Mutating a nanobody against an E. coli oxidoreductase

The target is an NAD(P)-dependent oxidoreductase from Escherichia coli.

Target sequence: GYWGESHGCELQGKRIGLVGYGNIGKILAKRLSGFDVELLAFDKQPDYQVADKAGVQFVSIEDIFMQSHVIIVLLPFSSGLENFISHKYLSMMRNGALIINVARGKLLD

Starting nanobody, numbered sequentially rather than by an antibody scheme: QVQLVESGGGLVQPGRSLRLSCAASGYTLRILYAAWYRQAPGKQRELVASIYSGGPPKYADSVKGRFTISRDNGKNTVYLQMNSLKPEDTAVYYCNVGPNKYWGQGTQVTVSS

A model of the two together, with the target as the first chain:
Amino acid sequence: GYWGESHGCELQGKRIGLVGYGNIGKILAKRLSGFDVELLAFDKQPDYQVADKAGVQFVSIEDIFMQSHVIIVLLPFSSGLENFISHKYLSMMRNGALIINVARGKLLD
Amino acid sequence: QVQLVESGGGLVQPGRSLRLSCAASGYTLRILYAAWYRQAPGKQRELVASIYSGGPPKYADSVKGRFTISRDNGKNTVYLQMNSLKPEDTAVYYCNVGPNKYWGQGTQVTVSS
């Protein structure tokens, strides 16, 4: 199979934005660090030491949406997070950008 | 292909100023993270200044108030303004764009009478 080479080439030089940098985000960033990508993250309580080791740059939520080619939403499920990913943020996305919602519940508008 | 080229180094007397530039050729994204590091002979590379998209620049204690990092995304360039230079600032200065991702070849700064 060629899946690994094809996916790596398609992502080469791209930015992946993580919304949420908790346990799952840290694991994902570590695995993604093996690809030629730039990793961005947003978290209300950023763990700079772990992010620095993984090559992850903390940015504003607006920059996640404006600057990422792929956005992965990893926020924990919570009743207070309904519609967190609003139309405002979605309208900032790059043309052709992909959003992947891993969190359960309605975090997207 | 991304290539970072530093310039603006040289030999200067103590108390003088230099401005380092780092041109990020082939880097097609907005510069969100940039940093300057330095390495003196026989020493480990140390962070001098860094700039983020989500907060104020950060500086090593030894350069606070004297050095200023900035970026110009219109020119794909990162700068380090170095004022009130001291002999202790003598080092090769390296530009970093994207955390630990792209590095320049370095530019020598020598502060000596």

Every structure and ranking here comes from computed predictions of the interface, not from measurements of binding.

1. What happens when binder Tyr33, which rests against target Gln57 from the CDR1 loop, becomes Met? The variant ranks worse than the start, which remains the working design. It has no reliable predicted placement on the target; perhaps a flexible chain supports Gln57 less well than a flat ring.

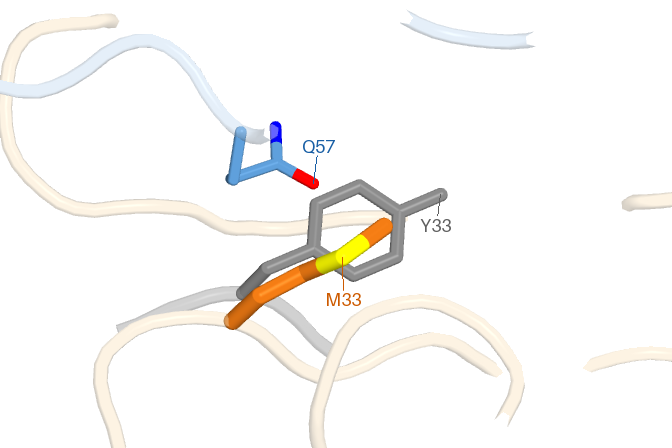
Tyr33 to Met beside target Gln57, with the old side chain in gray, the new one in orange and the target in blue. Each close-up shows one of several predicted models, with close polar atoms joined by dashes; a bond that most other predictions lack is treated as absent in the text.

2. How does Leu32 to Met fare, at a CDR1 position touching target Arg15, Leu40, Val59 and Gln67? It ranks worse, and the modelled complex is uncertain. Both residues are hydrophobic, so leucine's branched shape may be what matters.

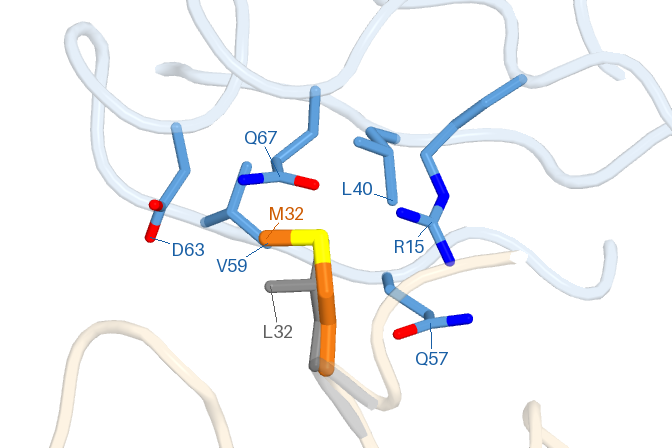
Leu32 to Met among target Arg15, Leu40, Val59 and Gln67.

3. What about Arg30 to His with Tyr33 to Leu? In CDR1, Arg30 touches target Gln67 and hydrogen-bonds through its backbone to target Arg15, while Tyr33 meets target Gln57. The pair ranks worse. With no dependable structure and both changed together, the cause is unresolved.

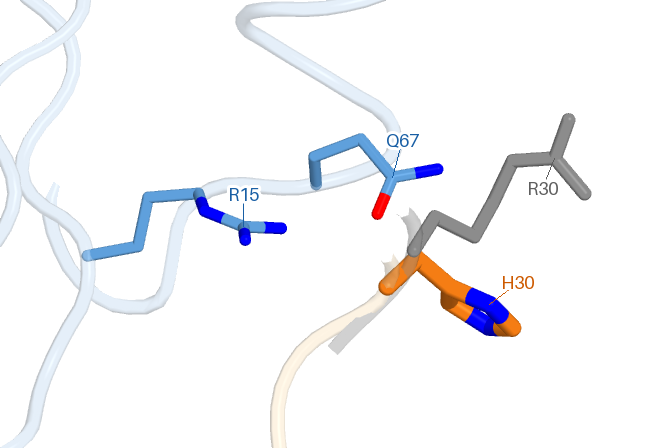
Arg30 to His near target Arg15 and Gln67.

4. Does Gly98 to Ala matter, at a CDR3 position with no consistent target contact? Yes: this variant ranks better and becomes the working design. Ala98 packs against target Glu38. Its methyl group probably fills a small gap, and may also limit the loop's flexibility.

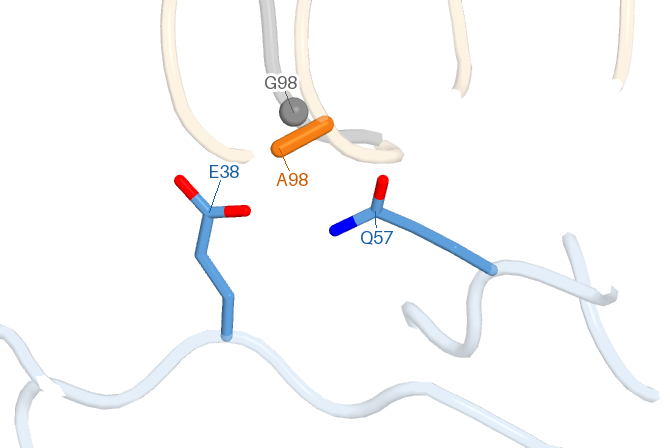
Gly98 to Ala with target Glu38 and Gln57.

5. What does Leu32 to Pro do, now that the leucine lies against target Arg15, Leu40 and Gln67? The result ranks far worse, with no convincing binding arrangement. Proline has a shorter reach and constrains the backbone, so it may both lose packing and distort CDR1.

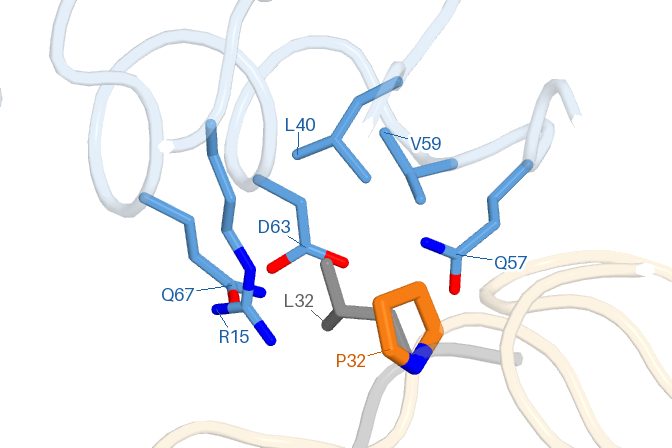
Leu32 to Pro facing target Arg15, Leu40 and Gln67.

6. With Ala98 in place, how does Leu32 to Met handle those same contacts? It ranks worse than the working design. Methionine keeps them and also reaches target Val59 and Asp63, so lost contacts cannot explain the result. Holding its flexible chain still may carry a cost.

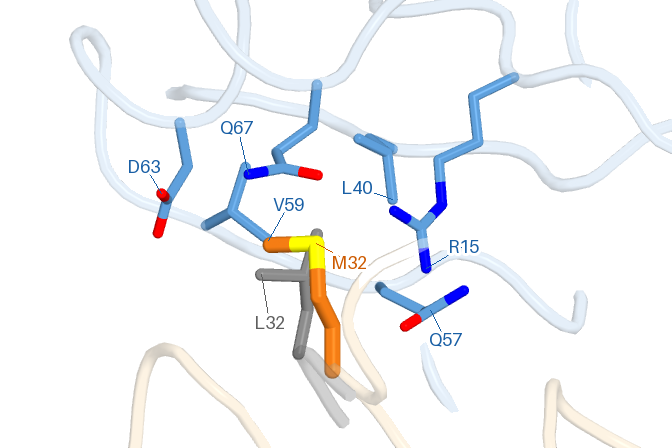
Leu32 to Met with target Arg15, Leu40, Val59, Asp63 and Gln67.

7. What comes of combining Arg30 to Tyr and Pro99 to Met? Arg30 contacts target Arg15 and Gln67, and Pro99 in CDR3 sits against target Gly55 and Gln57. The ranking is about the same, so neither is kept. Tyr30 preserves the Gln67 contact and the Arg15 hydrogen bond, as suits a bond made by the backbone. Met99 adds target Asp52 and Val56, with no evident net benefit.

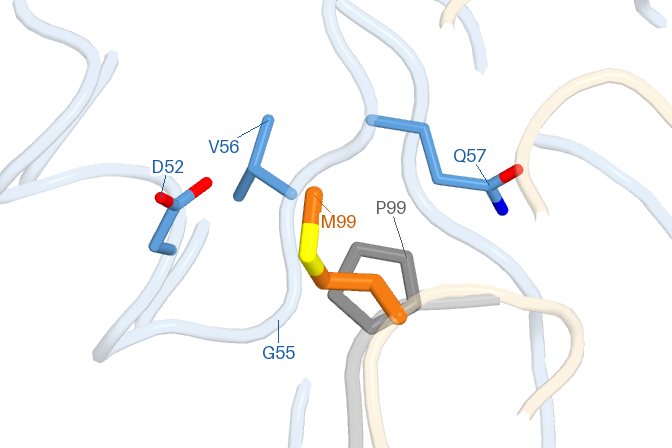
Pro99 to Met beside target Asp52, Gly55, Val56 and Gln57.

8. And Pro99 to Arg alone, putting a positive charge where proline meets target Gly55 and Gln57? This one ranks worse. Arginine forms a salt bridge with target Asp52 and still touches Gly55, but leaves Gln57. The charge pair may not repay the lost packing and the cost of shedding water.

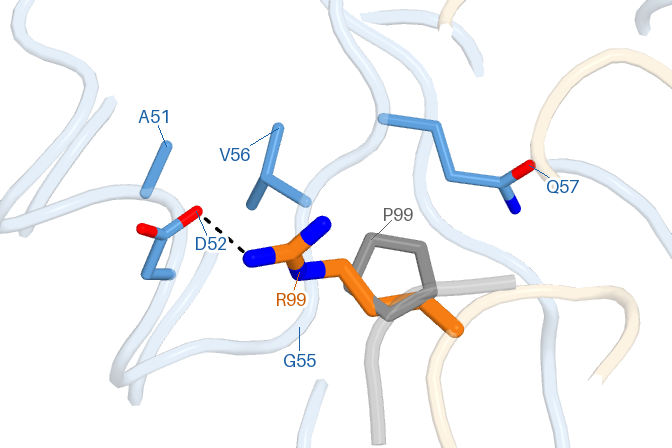
Pro99 to Arg near target Asp52, Gly55 and Gln57.

9. What if the binder's own Gly55, a CDR2 residue without a stable target contact, becomes Asn? The variant ranks worse, despite a new hydrogen bond to target Tyr48. The contacts do not explain this, though the loop may prefer a backbone shape that comes easily to glycine.

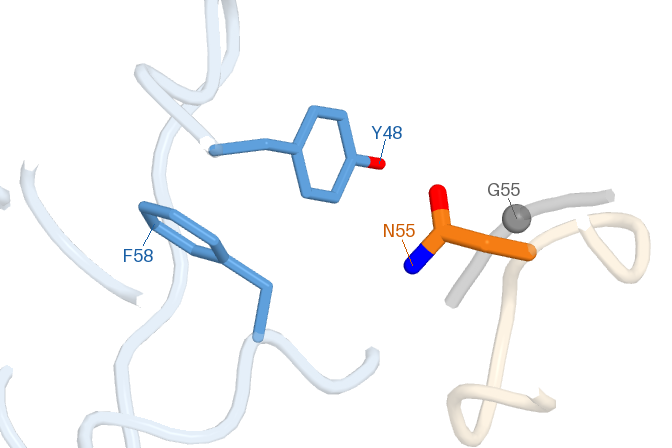
Binder Gly55 to Asn with target Tyr48 and Phe58.

10. How do Tyr33 to Trp and Pro99 to Val work together? Both old residues touch target Gln57, and the proline also meets target Gly55. The combination ranks better, and both mutations join Ala98 in the working design. Trp33 stays on Gln57, while Val99 keeps proline's contacts and adds target Asp52 and Val56. A broad ring and a compact branched side chain may cover this patch more snugly, but neither can be credited alone.

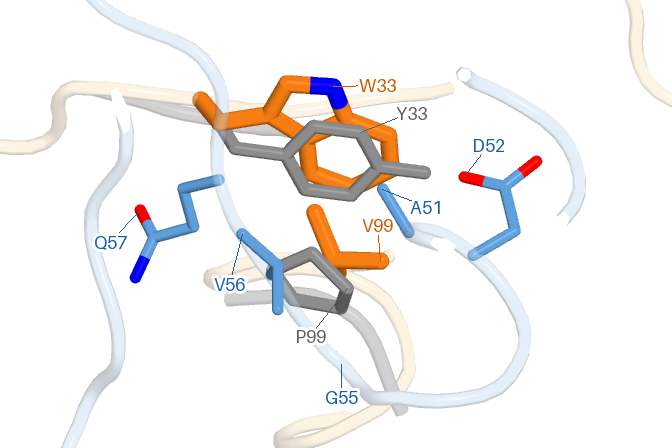
Tyr33 to Trp and Pro99 to Val around target Asp52, Gly55, Val56 and Gln57.

11. What follows from Leu32 to Phe with Ser53 to Gly? Leu32 nestles among target Arg15, Leu40, Val59 and Gln67, while Ser53 in CDR2 hydrogen-bonds to target Asp63 and the backbone of target Ser60. The variant ranks far worse and cannot be placed with confidence. The ring may crowd its site, the missing hydroxyl may matter, or both.

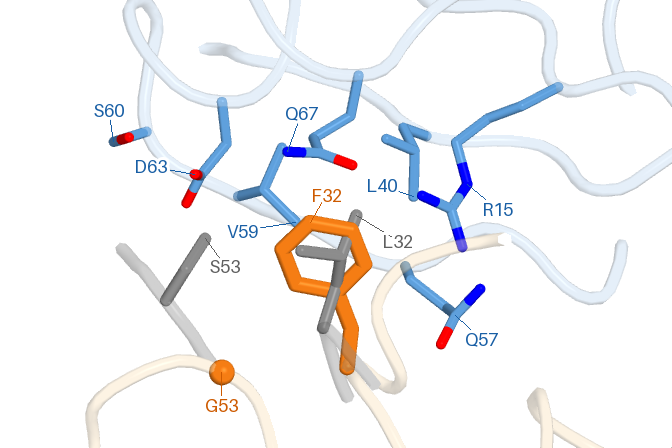
Leu32 to Phe and Ser53 to Gly with target Arg15, Leu40, Val59, Ser60, Asp63 and Gln67.

12. Alongside Trp33 and Val99, how does Leu32 to Met suit leucine's site among target Arg15, Leu40, Val59 and Gln67? Here it ranks far worse. Methionine picks up target Asp63 but loses Leu40, plausibly a poor trade for a hydrophobic residue. Since it also fell behind when it kept Leu40, shape or flexibility is the likelier common cause.

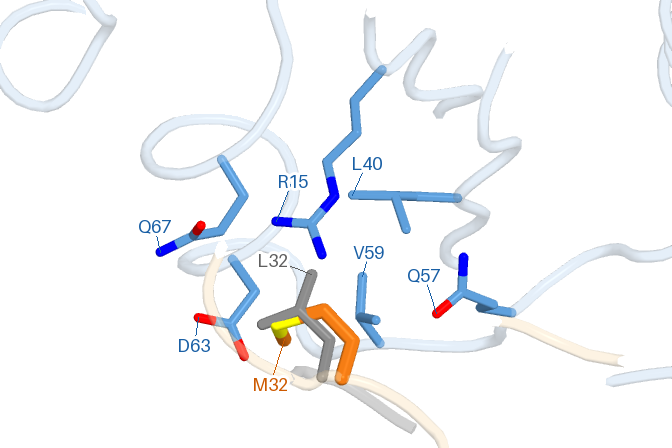
Leu32 to Met amid target Arg15, Leu40, Val59, Asp63 and Gln67.

13. What is the effect of Lys58 to Asn plus Val99 to Arg? Lys58 in CDR2 leans on target Tyr48, and Val99 covers target Asp52, Gly55, Val56 and Gln57. Together they rank far worse. Asn58 makes no lasting contact. Arg99 gains a salt bridge to Asp52 and a hydrogen bond to the Val56 backbone, but again gives up Gln57. Lost packing at either position may outweigh the polar gains.

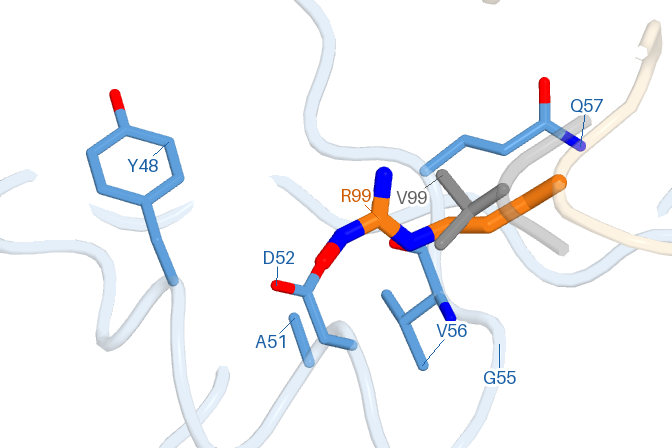
Val99 to Arg beside target Asp52, Gly55, Val56 and Gln57.

14. Where do Leu32 to Asp and Gly54 to Trp take the design? Leu32 contacts target Arg15, Leu40, Val59 and Gln67, whereas Gly54 in CDR2 only grazes target Val59 and Ser60. The ranking is far worse, and no trustworthy complex emerges. A charge beside hydrophobic residues is probably costly, though tryptophan's bulk could also contribute.

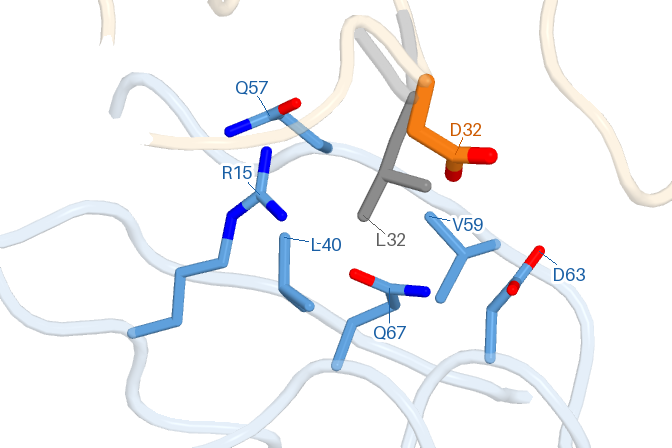
Leu32 to Asp, overlaid on the earlier design's pose, with target Arg15, Leu40, Val59 and Gln67.

15. How does CDR1 respond to Tyr27 to His with Leu29 to Arg? Tyr27 hydrogen-bonds to target Arg15 and Glu38, and Leu29 lies along Arg15. The variant ranks about level and is not carried forward. His27 only skims its partners, while Arg29 forms a salt bridge with Glu38 and a hydrogen bond to the backbone of target Gly13. Binder Arg30 and Leu32 also engage target Asp63. These gains may be offset by the lost tyrosine bonds and by Arg29's closeness to the positive Arg15.

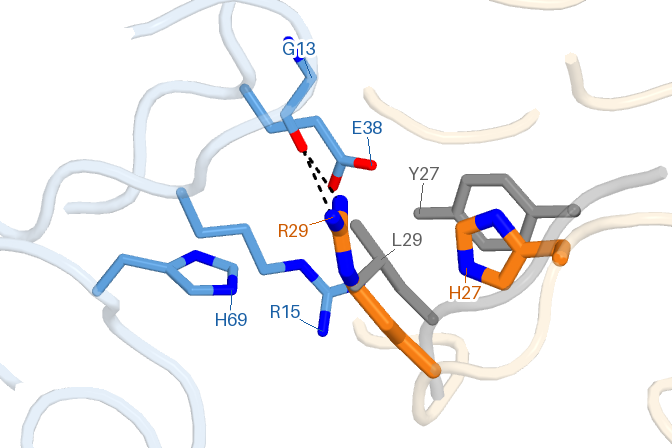
Tyr27 to His and Leu29 to Arg near target Gly13, Arg15 and Glu38.

16. What about Ser53 to Tyr, replacing the binder residue that hydrogen-bonds to target Ser60 and Asp63? It ranks far worse. Tyrosine makes neither bond and hardly meets Asp63. Binder Arg30, Leu32 and Tyr52 also lose target Gln67, Val59 and Tyr48, respectively, suggesting that the large ring shifts the wider interface.

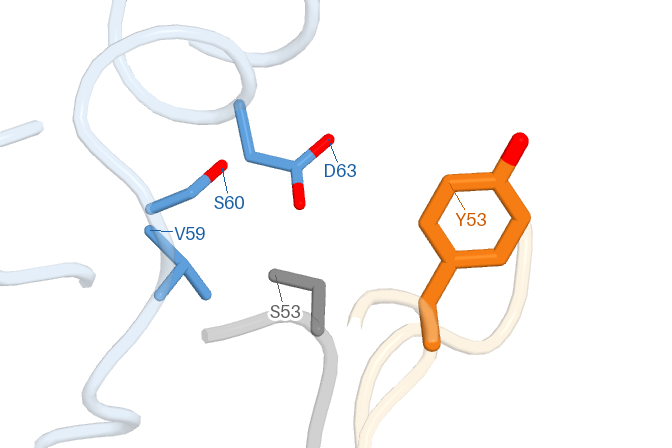
Ser53 to Tyr with target Val59, Ser60 and Asp63.

17. Does Gly54 to Ala change anything, where the binder's glycine just brushes target Val59 and Ser60? The variant ranks better and becomes the working design. Ala54 makes only a glancing contact with target Tyr48, while binder Lys101 gains packing against target Val37. The local contacts explain little; alanine may steady CDR2.

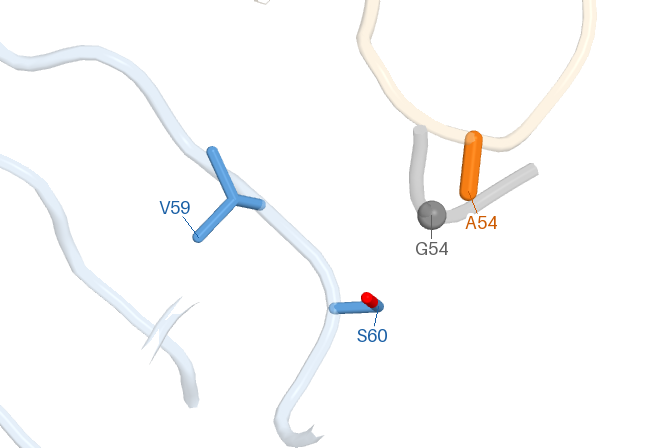
Binder Gly54 to Ala beside target Val59 and Ser60.

18. How does Asn100 to Ile fare, at a CDR3 position in faint contact with target Asp52? Its ranking is far worse. Isoleucine settles against target Gly55, but binder Tyr52 loses its hydrogen bond and packing with Asp52, and binder Val99 loses target Val56. The branched side chain may displace neighboring parts of the interface.

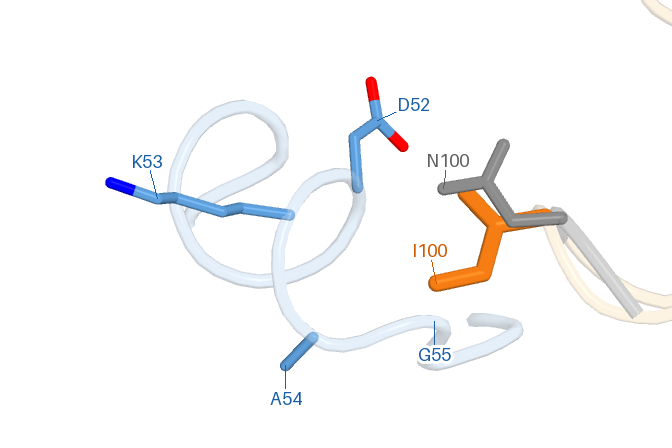
Asn100 to Ile near target Asp52, Lys53, Ala54 and Gly55.

The best design overall carries Tyr33 to Trp, Gly54 to Ala, Gly98 to Ala and Pro99 to Val. It ranks far better than the start, and its interface is predicted with moderate confidence.

Final sequence: QVQLVESGGGLVQPGRSLRLSCAASGYTLRILWAAWYRQAPGKQRELVASIYSAGPPKYADSVKGRFTISRDNGKNTVYLQMNSLKPEDTAVYYCNVAVNKYWGQGTQVTVSS

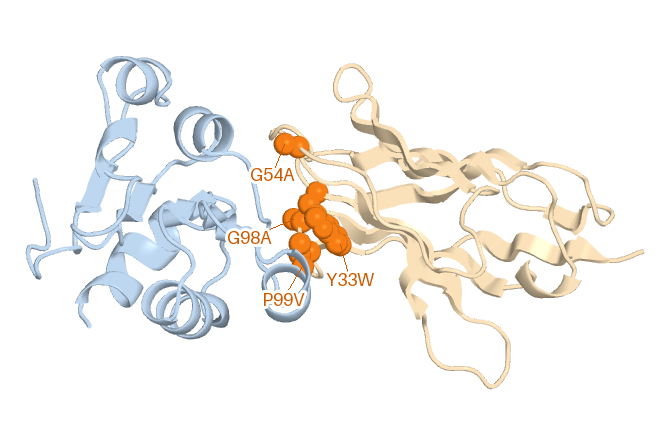
The final complex, with the target in pale blue, the binder in pale orange and the mutated side chains as orange spheres.

What does this target want from a binder? In CDR1, the predictions favor leucine at position 32, set among target Arg15, Leu40, Val59 and Gln67. Binder Tyr27, Leu29 and the backbone of Arg30 gather around target Arg15, though these positions tolerate the alternatives in variants 7 and 15. An aromatic ring appears to suit position 33, where the final tryptophan lies against target Gln57 and hydrogen-bonds to target Asp52.

In CDR2, the models favor a small hydrogen-bonding residue, Ser53, facing target Asp63, followed by Ala54 and Gly55, with binder Tyr52 against target Tyr48 and Asp52. In CDR3, they favor compact nonpolar side chains: Ala98 against target Glu38, and Val99, introduced together with Trp33, over target Asp52 and Gly55 through Gln57. Binder Lys101 supplies a salt bridge to target Asp36.

On the binder, the predictions argue against replacing Leu32, and against tyrosine at 53, asparagine at 55, arginine at 99 and isoleucine at 100. They tend to favor modest additions that preserve existing packing over new polar bonds gained at its expense.